The target is HesB, an Fe-S cluster assembly protein from Streptosporangiaceae, and the sequence used may be one domain of it. The site is a set of β-strands bearing hydrophobic side chains, bordered by a polar loop. The binder is a nanobody (VHH).

Target sequence: MLTLTDNAVAAIRDLMVGEDVPADAGLRIAPKEDQAGTLEVSLASTPFEGDQVVEKEDVRVFVAQDAVQVLDDKSLDAQPGTPGHPTFRLNRRA

Starting nanobody: QVQLQESGGGLVQPGGSLRLSCAASGTGAGLRSAGWYRQAPGKERELVASIASLGLVQYAESVEGRFTISRDNVKNTLYLQMNSLKPEDTAMYYCRDFDSLSWGQGTQVTVSS

Backbone model:
């Protein structure tokens, strides 16, 4: 299952504060249409049917069903970017 | 229409570094979701690095730890920092805007002693 670092939790929290989103909202990760091997990331007000829900502290990440296996051995990390525009990356977990 | 122009390629020795740029112009904001591809002679074009609109970056295993994708939203420019270059990195490098599906014309990177 995808894990979240403390940096990722902080970055997602900051995105949520700026967006005035519902309490059930989260960061959604899914395969990008027509771009094999790439993932898209968006804010979703609720998980889609079949999504894996990953929760840490007060943040949620929704993983589309067809991305679950690719992310199973990954950790989502983040670094500061332009205010309101963090950079996320996936690291392989040991 | 979004138009893309790559620059920064060149000839470099193994172990060297280059920084590629891809400037977006035209109507609309390009490069919010975008990537770098490369194509060596006789091979298919392959994804090297991508960045999603909310900032998730991904890399091909062959370049992970050596290459860094980044984006300047003010300048509408996508970058690829390439360090520890190897002869196997020799290719034409293309940027692609994923929303408009536009390609740049490419910039040649040659890694040779």

Residues are numbered sequentially along each chain, not by an antibody scheme, and all replacements are in the binder. Every structure and every effect on binding described here is computed with a model, not measured.

At the start, binder CDR2 lies along the strands. Its Ala52, Leu54 and Leu56 gather around target Val41, its Gly55 and Val57 form backbone hydrogen bonds with target Phe88, and its Gln58 bonds to the backbone of target Leu39. At the loop, binder Tyr37, Arg96 and Phe98 meet target Gln35, while binder Asp99 forms a salt bridge with target Lys32. Each design is made from, and compared with, the best design so far.

The first design combines p.Ser50Asn and p.Gln58Thr and is disfavored by the calculation. Binder Ser50 only grazes target Thr38, whereas binder Gln58 rests against target Thr38 and Leu39. Threonine may be too short to keep the hydrogen bond to the target backbone, but the variant has no reliable pose and the two effects cannot be separated.

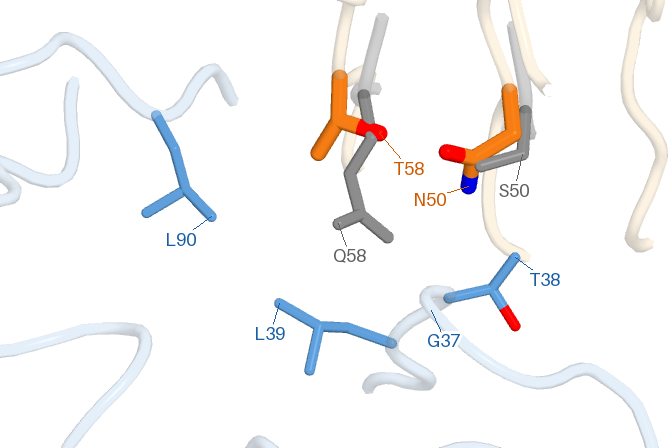
The replacements p.Ser50Asn and p.Gln58Thr near target Gly37, Thr38 and Leu39, with old side chains gray, new ones orange and target residues blue. In every panel, a dashed line is a polar contact in that particular model; the text follows the consensus of the predictions, so the two can differ.

With p.Leu56Tyr, the modelled interface deteriorates. Binder Leu56 sits among target Leu39, Val41, Phe88, Arg89 and Leu90, a mostly hydrophobic cluster. The variant cannot be placed with confidence, but a space that suits leucine plausibly has little room for a rigid ring with a polar tip.

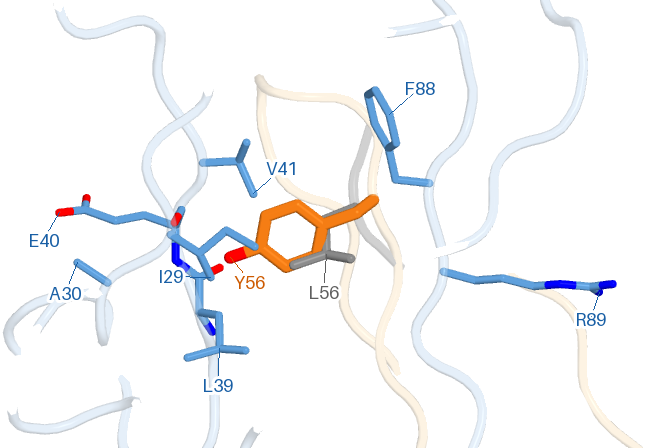
The replacement p.Leu56Tyr, laid onto the earlier pose, among target Leu39, Val41, Phe88 and Arg89.

In CDR3, p.Phe98Leu performs about the same in silico and is not kept. Phenylalanine lies against target Lys32, Gln35 and Thr38, and leucine keeps all but Thr38. Binder Gln58 trades its contact with target Thr38 for a hydrogen bond to the backbone of target Gly37, and binder Leu101 settles against target Gln35. The aromatic ring appears dispensable.

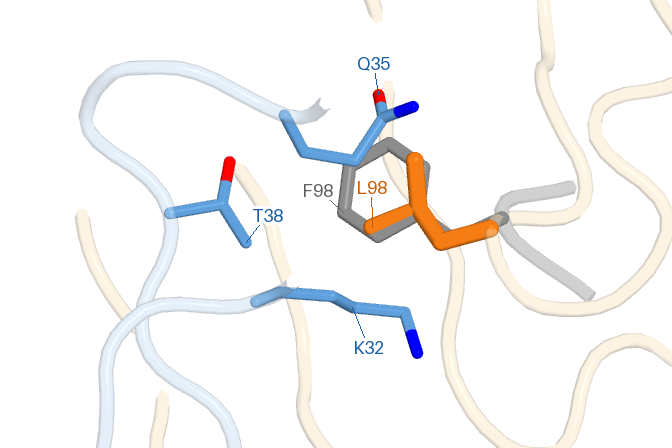
The replacement p.Phe98Leu beside target Lys32, Gln35 and Thr38.

The design carrying p.Leu54Ile underperforms in silico. Binder Leu54 covers target Val41, Ser42 and Leu43 along a strand, and no dependable pose emerges for its isomer. Isoleucine is similarly hydrophobic but branches closer to the backbone, so shape or reach probably matters here.

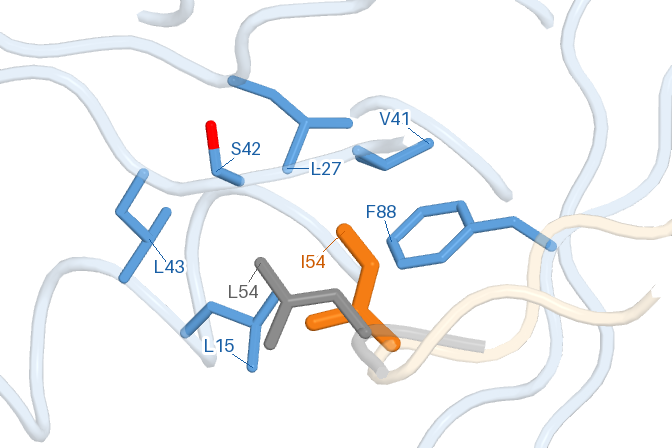
The replacement p.Leu54Ile near target Val41, Ser42 and Leu43.

Pairing p.Leu56Thr with p.Phe98Ile makes the modelled interface deteriorate. Threonine offers less nonpolar surface to the cluster around target Val41 and Phe88, while isoleucine replaces the ring lying on the target loop. The earlier tolerance of leucine at binder position 98 casts suspicion on the threonine, but the new contacts are uncertain and neither replacement is tested alone.

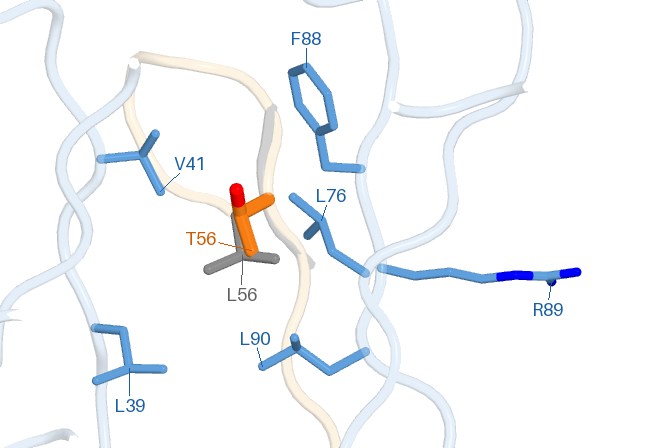
The replacement p.Leu56Thr, overlaid on the earlier pose, with target Leu39, Val41, Phe88 and Leu90.

Together, p.Gly55Ser and p.Leu56Arg are disfavored by the calculation. One adds a side chain where the binder backbone pairs with target Phe88, and the other brings a charge to the hydrophobic cluster, near target Arg89. Either could be harmful, and there is no trustworthy pose to distinguish them.

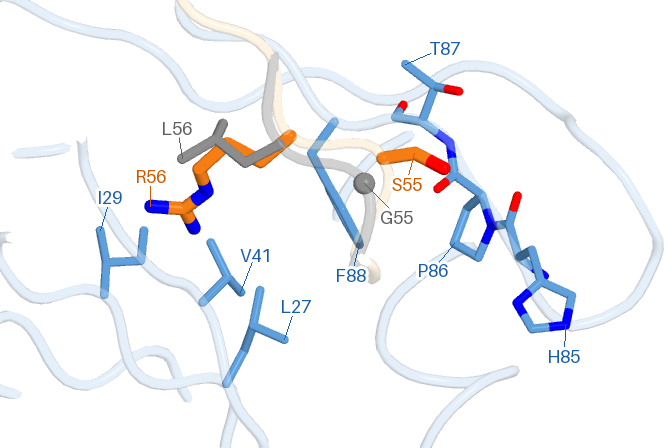
The replacements p.Gly55Ser and p.Leu56Arg, laid onto the earlier pose, near target Val41, Thr87 and Phe88.

A design with p.Ser53Asn and p.Val57Lys underperforms in silico. Binder Ser53 just brushes target Val41, while binder Val57 lies against target Thr87 and Arg89. The variant's placement is unresolved. Lysine might be repelled by that arginine or support strand pairing less well than valine, though the asparagine may also contribute.

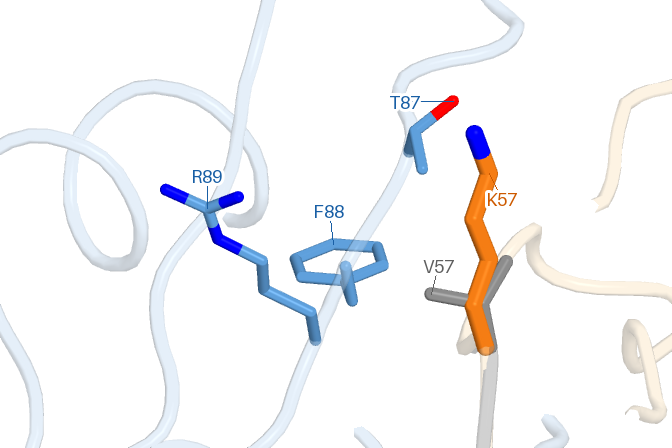
The replacement p.Val57Lys, overlaid on the earlier pose, beside target Thr87, Phe88 and Arg89.

On its own, p.Ser50Gly is disfavored by the calculation. The serine's faint contact with target Thr38 does not explain this, and the variant's contacts are uncertain. Glycine may loosen the binder strand leading into CDR2.

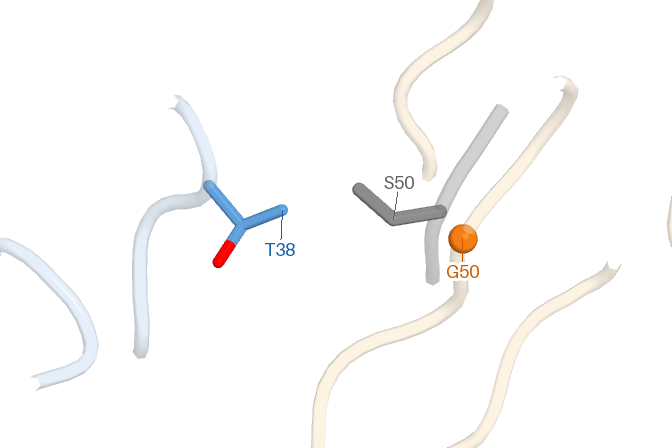
The replacement p.Ser50Gly next to target Thr38.

With p.Ser53Ile, the modelled interface deteriorates. Serine hardly reaches target Val41, and the isoleucine design has no reliable placement, so the contacts leave the cause open.

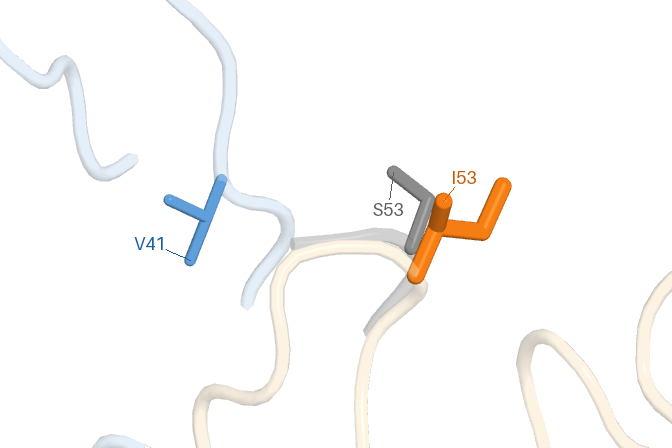
The replacement p.Ser53Ile next to target Val41.

The design carrying p.Leu54Tyr outperforms the starting nanobody in silico and becomes the best design so far. Tyrosine keeps leucine's contacts with target Val41, Ser42 and Leu43 and extends to target Leu15 in a helix, although binder Gln58 loses contact with target Thr38. The longer, flat side chain seems to cover hydrophobic surface beyond the reach of leucine or isoleucine.

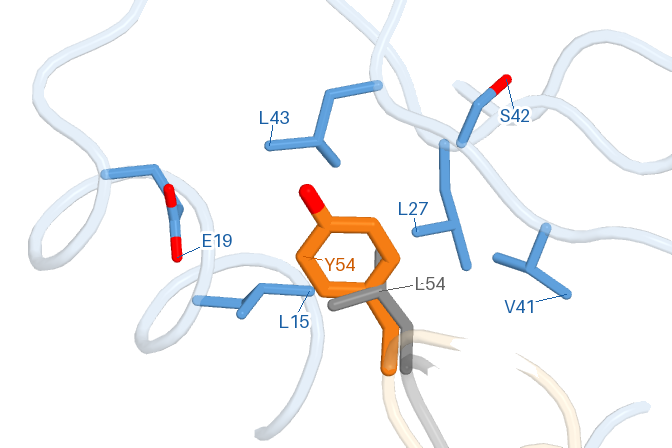
The replacement p.Leu54Tyr among target Leu15, Val41, Ser42 and Leu43.

On this new background, p.Val57Tyr is strongly disfavored by the calculation. Valine lies between target Thr87 and Arg89 while its backbone bonds to target Phe88. The variant yields no dependable pose; a bulky ring may keep the two backbones from approaching closely.

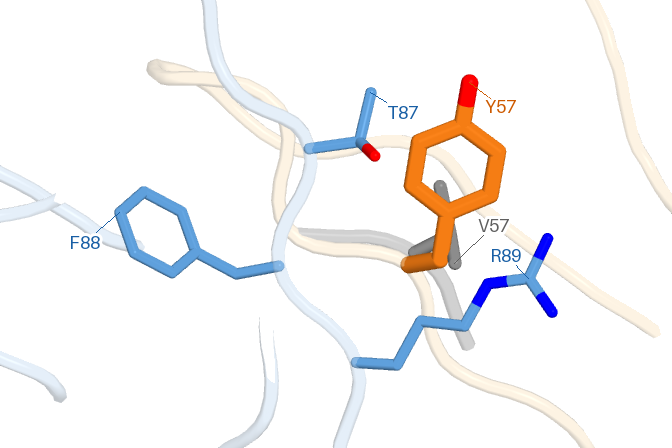
The replacement p.Val57Tyr beside target Thr87, Phe88 and Arg89.

The replacement p.Gln58Glu leaves the calculated result essentially unchanged and is not carried forward. Glutamate still rests on target Leu39 but, lacking the amide donor, loses the hydrogen bond to its backbone. Binder Arg96 meanwhile gains packing against target Gln35. Either the bond contributes little or the new contact offsets its loss.

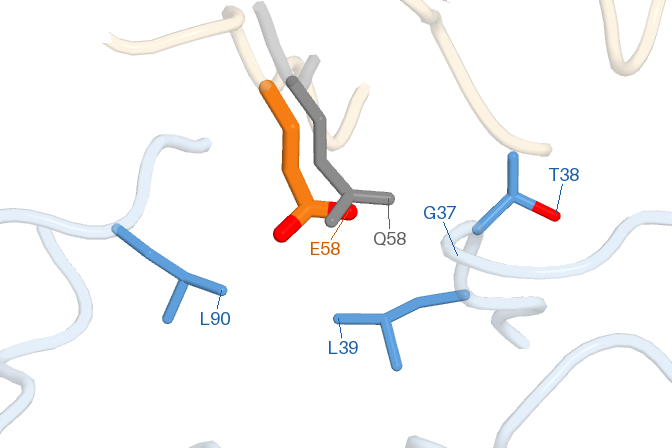
The replacement p.Gln58Glu near target Gly37, Thr38 and Leu39.

With p.Ala52Tyr, the modelled interface deteriorates sharply. In the best design so far, the alanine lightly touches target Leu39 and Val41. The variant cannot be positioned confidently, and crowding is a likely reason: a light contact need not mean there is room for a ring.

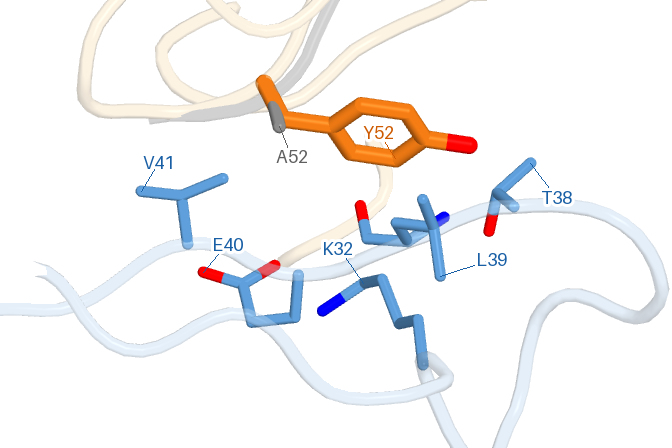
The replacement p.Ala52Tyr, laid onto the earlier pose, near target Leu39, Glu40 and Val41.

The design with p.Gly55Ala underperforms by a wide margin in silico. Glycine pairs backbone to backbone with target Phe88, and the alanine variant has no convincing pose. Even a methyl group may crowd this close approach, or the CDR2 turn may need backbone angles that only glycine adopts easily.

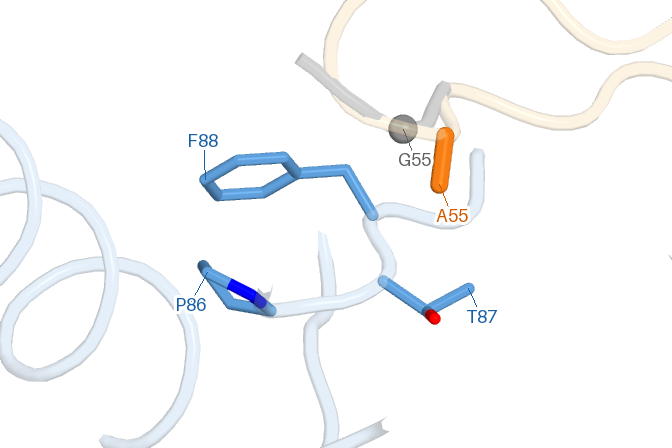
The replacement p.Gly55Ala beside target Pro86, Thr87 and Phe88.

Next, p.Leu56Ile is strongly disfavored by the calculation. Leucine occupies the cluster around target Val41, Phe88 and Leu90, and where isoleucine would sit is unclear. Since size and hydrophobicity hardly change, the cluster appears to select for leucine's shape, consistent with the other replacements tried here.

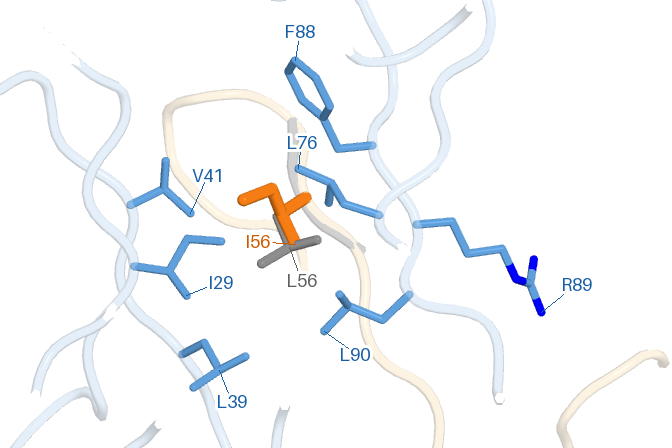
The replacement p.Leu56Ile, overlaid on the earlier pose, among target Leu39, Val41, Phe88 and Leu90.

With p.Ser53Arg, the modelled interface improves, and this replacement joins p.Leu54Tyr in the best design so far. Like serine, arginine only skims target Val41, but neighboring binder Tyr54 now reaches target Glu19. The arginine's own contacts do not explain the gain. Its charge, which asparagine and isoleucine lack, may complement nearby target Glu40, although no salt bridge is seen.

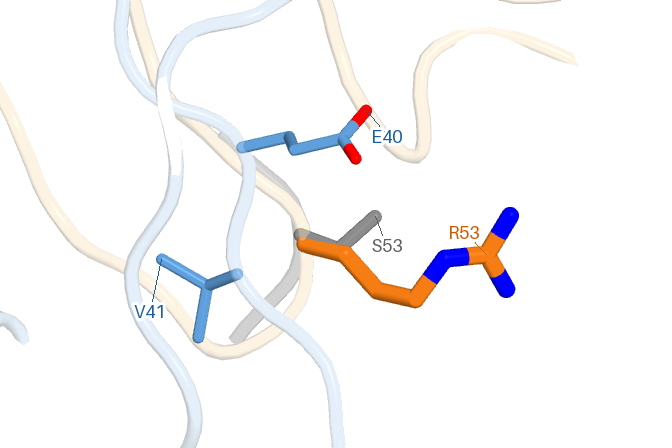
The replacement p.Ser53Arg near target Glu40 and Val41.

Tried with binder Arg53 in place, p.Val57Tyr again underperforms badly in silico. Valine's fit against target Thr87 and Arg89 gives way to an unresolved pose. The repeat suggests a local need for a compact side chain where the backbones pair.

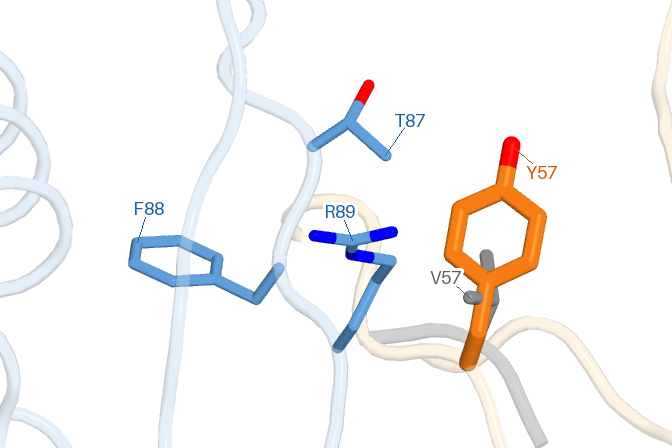
The replacement p.Val57Tyr with target Thr87, Phe88 and Arg89.

Combining p.Gly55Glu with p.Phe98Trp makes the modelled interface deteriorate markedly. The design alters both the glycine paired with target Phe88 and the ring lying on target Lys32, Gln35 and Thr38, and it has no reliable pose. The alanine result suggests that losing glycine could be enough, but tryptophan's share is unknown.

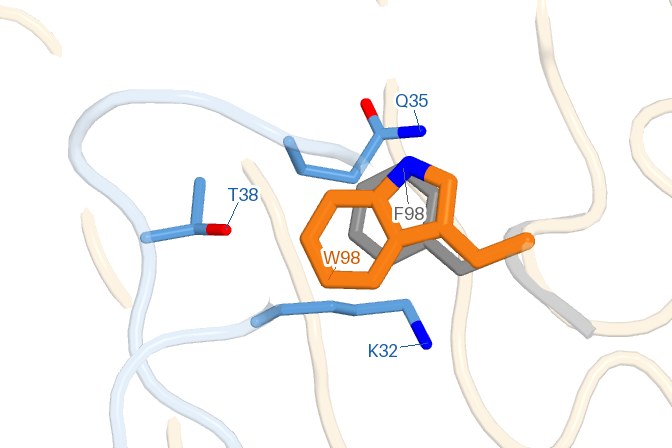
The replacement p.Phe98Trp beside target Lys32, Gln35 and Thr38.

The pair p.Phe98Asn and p.Leu101Gly is favored by the calculation, and both are kept. Binder Asn98 gives up the ring's contacts with target Gln35 and Thr38 but stays against target Lys32, bonding to it through the binder backbone. Binder Leu101 had grazed target Gln35, whereas glycine makes no lasting contact. Binder Tyr37 and Arg96 lose their hydrogen bonds to target Gln35; the tyrosine instead leans on that residue and bonds to target Thr38. Binder Tyr54 also reaches target Leu27. Smaller CDR3 side chains may let the interface resettle, but neither replacement can be credited alone.

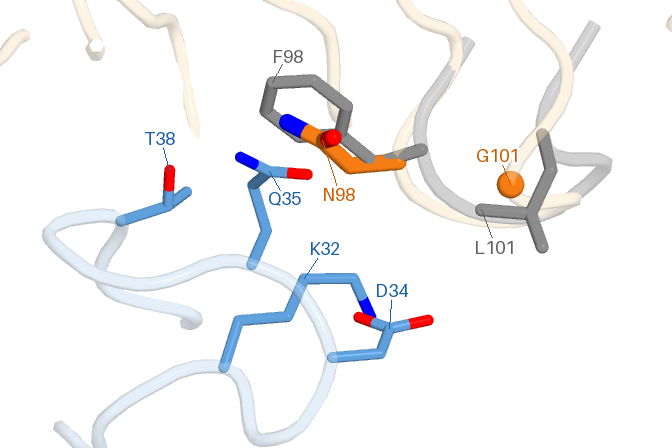
The replacements p.Phe98Asn and p.Leu101Gly near target Lys32, Asp34, Gln35 and Thr38.

This design is the best overall, carrying p.Ser53Arg, p.Leu54Tyr, p.Phe98Asn and p.Leu101Gly. It far outperforms the starting nanobody in silico, and its interface is predicted with moderate confidence.

Final sequence: QVQLQESGGGLVQPGGSLRLSCAASGTGAGLRSAGWYRQAPGKERELVASIARYGLVQYAESVEGRFTISRDNVKNTLYLQMNSLKPEDTAMYYCRDNDSGSWGQGTQVTVSS

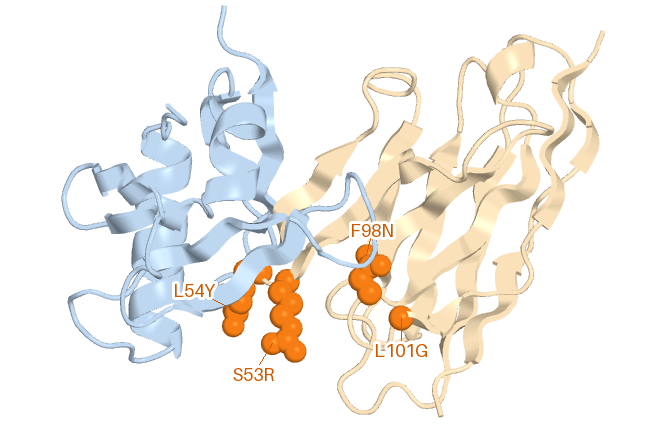
The whole final complex, with the target pale blue, the binder pale orange and side chains that differ from the start as orange spheres.

Against this target, the predictions favor a closely fitted CDR2. Binder Gly55 and a compact Val57 pair with the backbone of target Phe88, binder Leu56 fills the adjoining hydrophobic cluster, and binder Ala52 stays small. Binder position 54 benefits from tyrosine, which spans from the strand at target Val41 to target Leu15, Glu19 and Leu27. Arginine is preferred at binder position 53, serine is best retained at 50, and either glutamine or glutamate serves at 58.

At the target's polar loop, the predictions favor binder Asn98 and Gly101 together, with framework Tyr37 and Trp103 lying against target Gln35. Modelled salt bridges join binder Arg96 to target Asp34 and binder Glu61 to target Arg92, though neither is tested by replacement, and binder Arg96 also sits near the like charge of target Lys32. The changes to avoid in the binder, by these calculations, are a side chain at 55, tyrosine at 52 or 57, isoleucine at 53 or 54, and departures from leucine at 56, even to its isomer.